Q: The target is an effector binding domain-containing protein from Wohlfahrtiimonas.

Target sequence: MLQPILSLRTNNFSDPKIIKKVTDLWAKALKTLTDHHGSIYGVYHNYDSNYQGDYDLSISITTEQLQDNTITLGHNYREFPIALNQPSSIVEVWQNIWQMEKNGELDRQYDADYEEYRSDGKVSIFISLKS

Starting minibinder: EEDDDDDDDDDEELDEDVEFKIRVLILPFYSIVFRPFMWMEEMIEELEEDDDDDEEMKEKMKEMMKEMKEEIEELKKELREEIREIVEIFREKR

Predicted structure:
Amino acid sequence: MLQPILSLRTNNFSDPKIIKKVTDLWAKALKTLTDHHGSIYGVYHNYDSNYQGDYDLSISITTEQLQDNTITLGHNYREFPIALNQPSSIVEVWQNIWQMEKNGELDRQYDADYEEYRSDGKVSIFISLKS
Amino acid sequence: EEDDDDDDDDDEELDEDVEFKIRVLILPFYSIVFRPFMWMEEMIEELEEDDDDDEEMKEKMKEMMKEMKEEIEELKKELREEIREIVEIFREKR
């Protein structure tokens, strides 16, 4: 289960402030999580539709305590590891995910998807699948 | 060779916790920054295929892209300052 620390709502294409809003959110979350040494998660959820619609981004950490806003994850995820040799690798992975979806190769559930930033340096995107 | 801890500390001066926090600032920025440009480029291509009365809309979209690139450059400067602050915090923790 993932517990949101900070959240915002946005749209990839119609929010002219998306880059500043998201960048500020991550910076603020890191200041709140100064004592946290586990993984940190960027959770995309509460989609109005697909990646073209409005959604929430919630910066989250693992929890064992259920609260009203705790994010419960599905059980069918596909992991996309991020090569950390350059920052653009995360861009390429997201572009590939969206291309696979357009091609019918990825049947997304659109309940909750997340980026996992592990403290050991590994980074992955996890995409929820319908099956 | 000197019996000096500073050589072994060069990699440890960027503590793994500091490297982690820097990564969590940089990668989410890249994860988001491309999204508006990807759609704007697709919309411009669709407007170019439609050829007709949409040349004003195409020029407005290109102006929006230019304004976003300028904003991104300002955000990169802010990001560099935050990275510098994280490195300074690491030196204080040691």

A: All structures and binding effects here are computed predictions, with no experimental measurements behind them.

Q: What does R35Q do to the binder's predicted affinity?

A: It lowers it. R35, in the binder's first helix, hydrogen bonds to the target's N12, Y44 and Y55 and rests against W98. Glutamine is shorter and uncharged, and may not replace those contacts, but the variant's modelled placement is too uncertain to say. R35 stays.

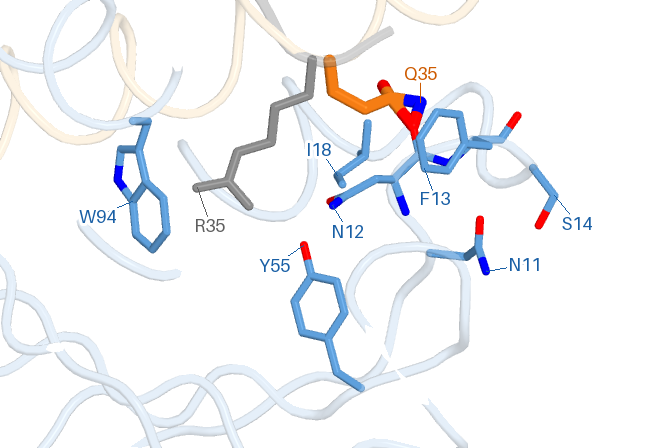
R35Q near target N12 and Y55, with the old side chain gray, the new one orange and target residues blue. Here and below, any dashes link polar atoms that lie close in one sampled model; the discussion ignores those that don't recur across predictions.

Q: Tell me if D17Q is expected to compromise binding.

A: No, predicted binding is intact. D17, in the first helix, only grazes the target's H37. The longer glutamine forms a hydrogen bond with it, but brings no clear benefit and is not kept.

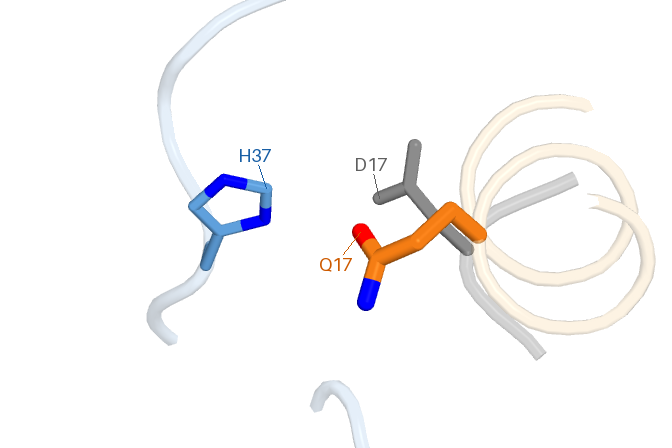
D17Q beside target H37.

Q: With F20L and I32L together, is the binder predicted to hold more tightly than the best design so far?

A: No, modelled binding is weaker, and both are dropped. In the first helix, F20 lies across the target's I40, Y117, R118 and S119, while leucine reaches only Y117. At binder position 32, leucine keeps target V22 but loses I18 and I19. Reduced nonpolar coverage is a plausible cause, though either change could be responsible.

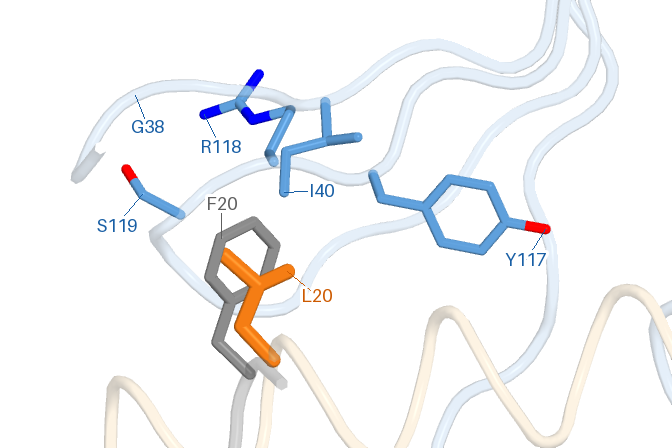
F20L among target I40, Y117, R118 and S119.

Q: What does F20M do to predicted affinity?

A: Nothing meaningful, so F20 stays. Methionine is long and flexible enough to touch the same target residues as phenylalanine. This suggests that covering the patch matters more than having an aromatic ring.

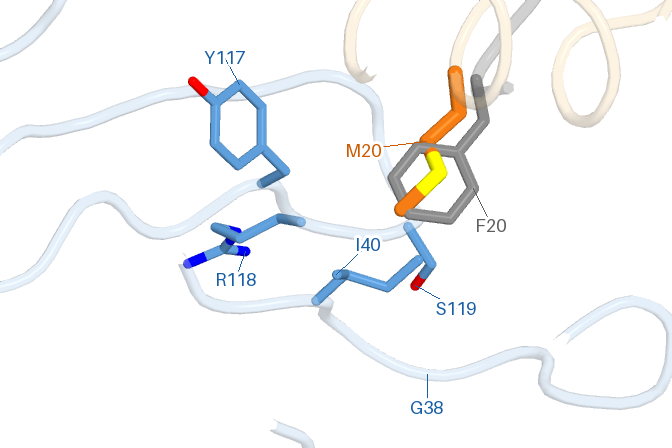
F20M among target I40, Y117, R118 and S119.

Q: Does E82M compromise binding in the model?

A: No, predicted binding holds steady. E82, in the binder's second helix, hardly reaches the target's A27. Methionine makes a nonpolar contact there, but the binder's F34 loses touch with target W94, Q95 and W98, perhaps offsetting the gain. The change is set aside.

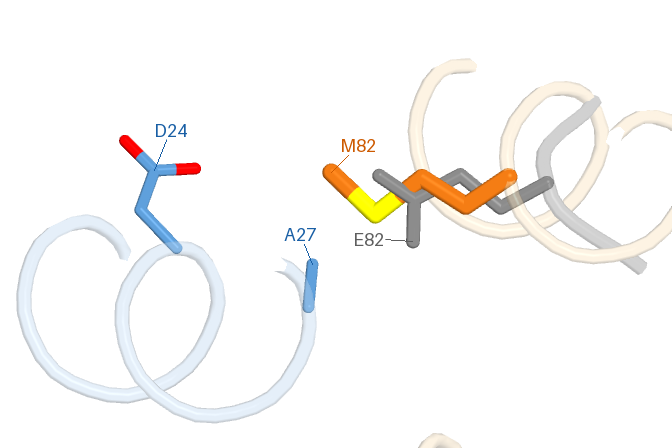
E82M near target D24 and A27.

Q: Is the E82H variant predicted to bind more tightly than the best design so far?

A: Yes, it is. Histidine sits against the target's A27 and also hydrogen bonds to D24, while the binder's F29 picks up target T23. Methionine also removed the negative charge and reached A27, so the added polar partner for D24 may be what helps. E82H is carried forward.

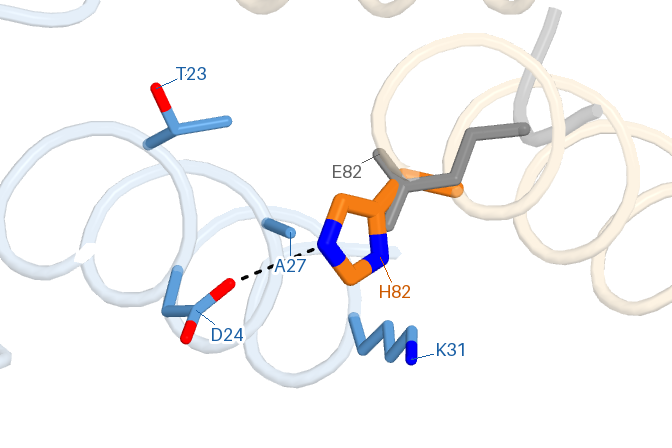
E82H with target T23, D24, A27 and K31.

Q: What do R35K and E85K together do to predicted affinity?

A: They lower it sharply, and neither is kept. Lysine at binder position 35 still touches the target's N12 and W98, but loses arginine's hydrogen bonds to N12 and Y55. In the second helix, E85 forms a salt bridge with target K31. Lysine there brings a like charge and finds no stable contact. Either loss could matter.

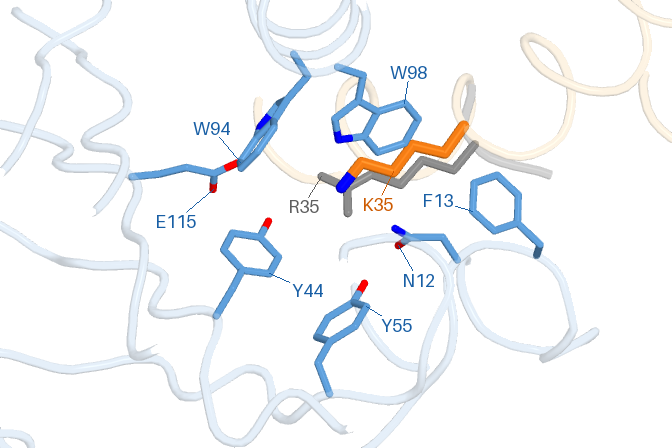
R35K near target N12, Y55 and W98.

Q: Tell me if the pair P28I and P36Q is expected to compromise binding.

A: It isn't; predicted binding strengthens. I28 touches the target's W26 and Y117, as proline did, while Q36 settles against target I19, which P36 only brushed. Proline lacks the backbone hydrogen that a helix uses for bonding, so replacing both may steady the first helix. Neither change can be credited alone, and both join the best design so far.

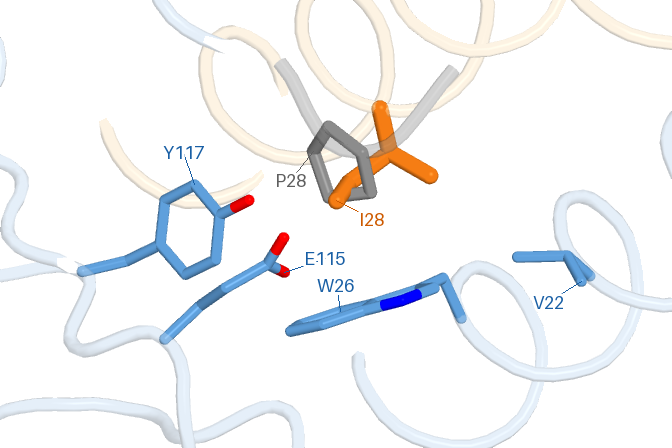
P28I beside target W26 and Y117.

Q: Do I28A and I32V give tighter predicted binding than the best design so far?

A: No, it is essentially unchanged. Alanine at binder position 28 keeps the target's W26 but loses Y117, and valine at 32 retains target I19 and V22. Smaller nonpolar side chains seem tolerated here, but both isoleucines stay.

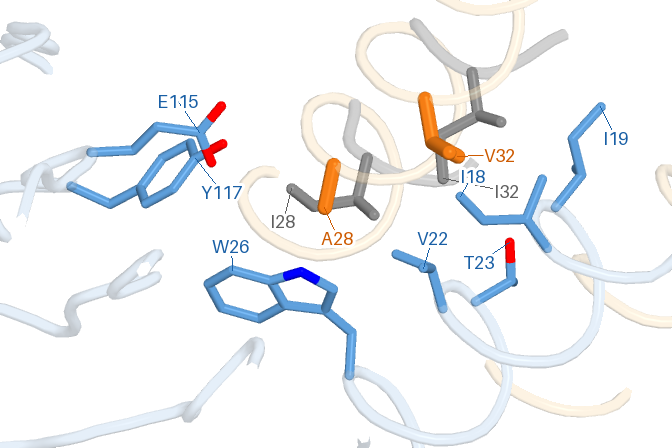
I28A and I32V near target I19, V22, W26 and Y117.

Q: What do D17S and L25W do to predicted affinity?

A: They lower it greatly, and both are discarded. Serine loses the hydrogen bond that the binder's D17 now makes with target H37. Tryptophan at first-helix position 25 keeps leucine's contacts with target W26, A27 and L30, and adds a hydrogen bond to the backbone of T23. Its bulk might strain the fit against this target helix, but the contacts do not explain so large a drop.

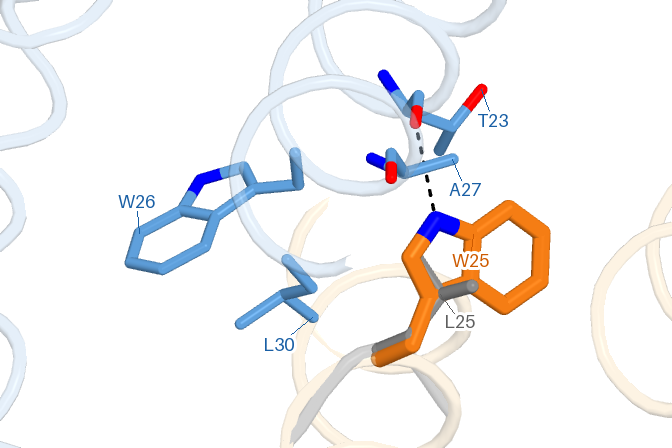
L25W against target T23, W26, A27 and L30.

Q: Does F20W compromise modelled binding?

A: No, it remains intact. Tryptophan gives up the target's I40, reaches G121 and V123, and hydrogen bonds to the backbone of R118. Like methionine, it covers a broad patch without an evident advantage, so F20 remains.

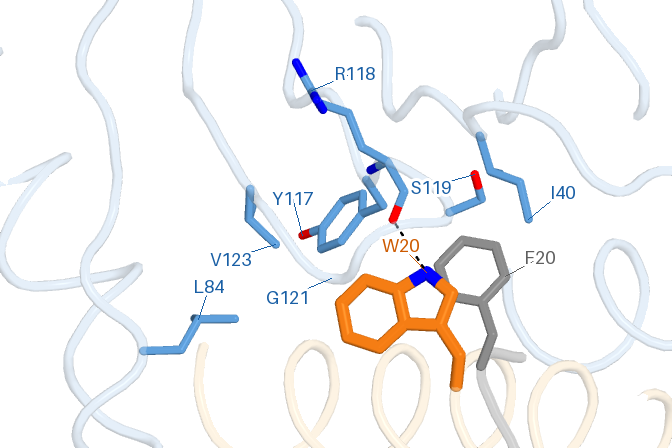
F20W near target I40, Y117, R118, G121 and V123.

Q: With L27A and I32L, is the binder expected to hold more tightly than the best design so far?

A: No, predicted binding is much the same, and neither is kept. In the first helix, L27 touches the target's Q86, P87, I90 and Y117, while alanine scarcely reaches the surface, so those contacts appear dispensable. L32 keeps target I19 and V22. That casts suspicion on F20L in the earlier pairing, although the surrounding design has since changed.

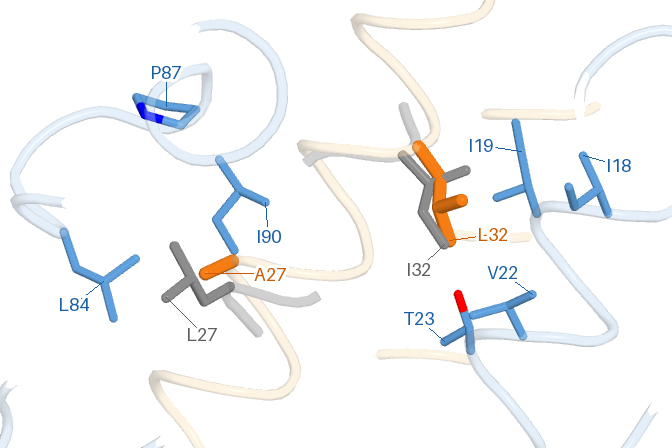
L27A and I32L near target I19, V22, P87 and I90.

Q: What does S31T do to predicted affinity?

A: Nothing meaningful. Serine, in the first helix, touches the target's P87, and threonine's extra methyl group extends the contact to I90. The binder's R35 meanwhile loses target V91. S31 stays.

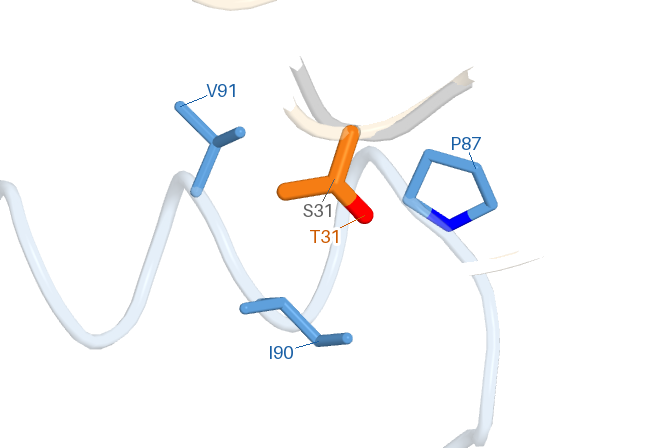
S31T beside target P87, I90 and V91.

Q: Tell me if F90Y is expected to compromise binding.

A: No, predicted binding is preserved. F90, near the end of the second helix, leans on the target's T34. Tyrosine keeps that contact and adds hydrogen bonds to the backbone of target L30 and L33. These may merely replace bonds to water, and the change is not kept.

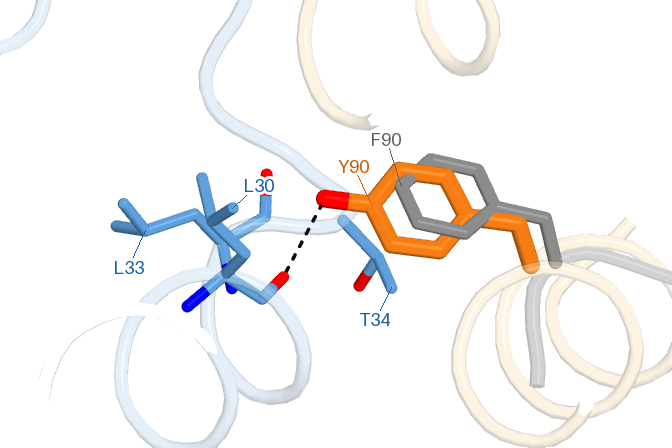
F90Y with target L30, L33 and T34.

Q: Do R35M and W39L give tighter predicted binding than the best design so far?

A: Yes, they do, and both are carried forward. By now the binder's R35 hydrogen bonds only to target N12 and touches V91. Methionine nestles against both without a charge to bury. One turn along the helix, L39 keeps target N12 and F13 but gives up W98. A compact nonpolar pair may suit this surface, though the two effects cannot be separated. The earlier glutamine and lysine were both polar, and sat in a helix that still had its prolines.

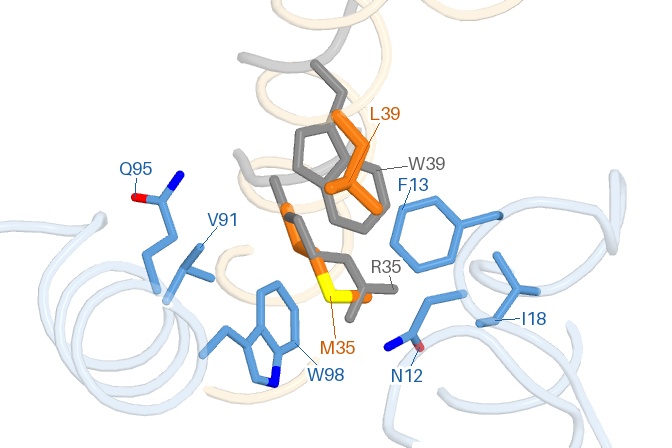
R35M and W39L near target N12, F13, V91 and W98.

Q: What do F20W and F90Y together do to predicted affinity?

A: It holds steady, as with each alone. The binder's W20 again trades target I40 for G121, V123 and a backbone hydrogen bond to R118. Its Y90 again bonds to the backbone of target L30 and L33. Binder K21, L25 and L27 lose some contact, possibly cancelling the gains. Neither change is kept.

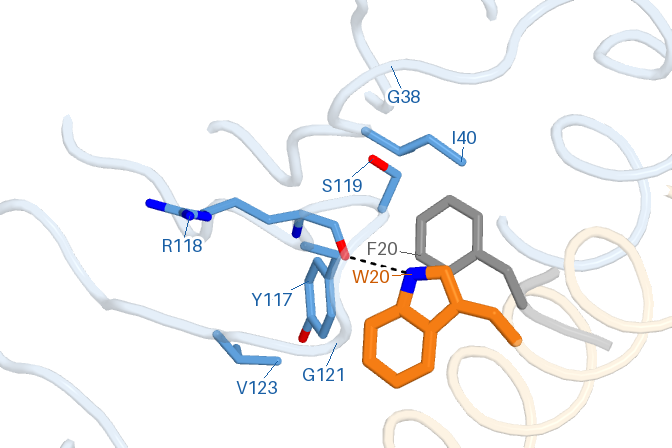
F20W near target I40, Y117, R118, G121 and V123.

Q: Which design is best overall?

A: The one carrying P28I, R35M, P36Q, W39L and E82H. It is predicted to bind far better than the start, with a confidently modelled interface.

Its sequence: EEDDDDDDDDDEELDEDVEFKIRVLILIFYSIVFMQFMLMEEMIEELEEDDDDDEEMKEKMKEMMKEMKEEIEELKKELREHIREIVEIFREKR

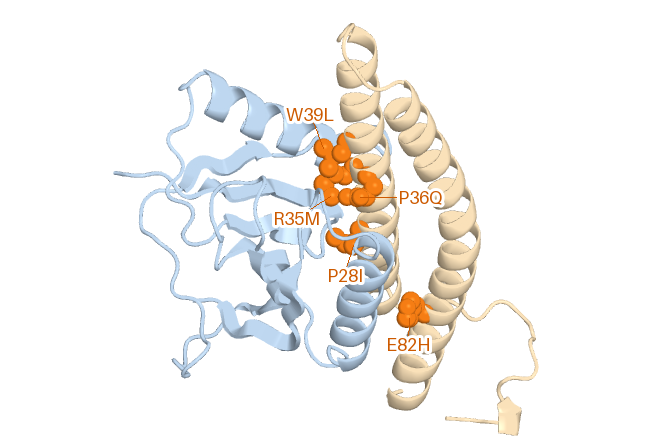
The final complex, with the target pale blue, the binder pale orange and the side chains that differ from the start as orange spheres.

Q: What does this target want from a binder?

A: The predictions favor a largely nonpolar first helix without the prolines at 28 and 36. Binder position 20 suits phenylalanine, methionine or tryptophan, spanning target Y117 to S119. Binder V24, L25 and I28 gather around target W26, while F29, I32 and V33 cover target I19. Positions 28 and 32 tolerate smaller side chains. Further along, the binder's M35 and L39 are favored as a pair by target N12, F13 and V91, with Q36 bonding to the backbone of N12.

On the second helix, the predictions favor polar partners for the target's charges: histidine at 82 for target D24, and probably glutamate at 85 for target K31.

They argue against glutamine at binder position 35 and against the pairs F20L with I32L, R35K with E85K, and D17S with L25W. Extra hydrogen bonds from binder positions 17, 20 and 90 bring no clear predicted gain, so a new contact alone is weak evidence of a better design.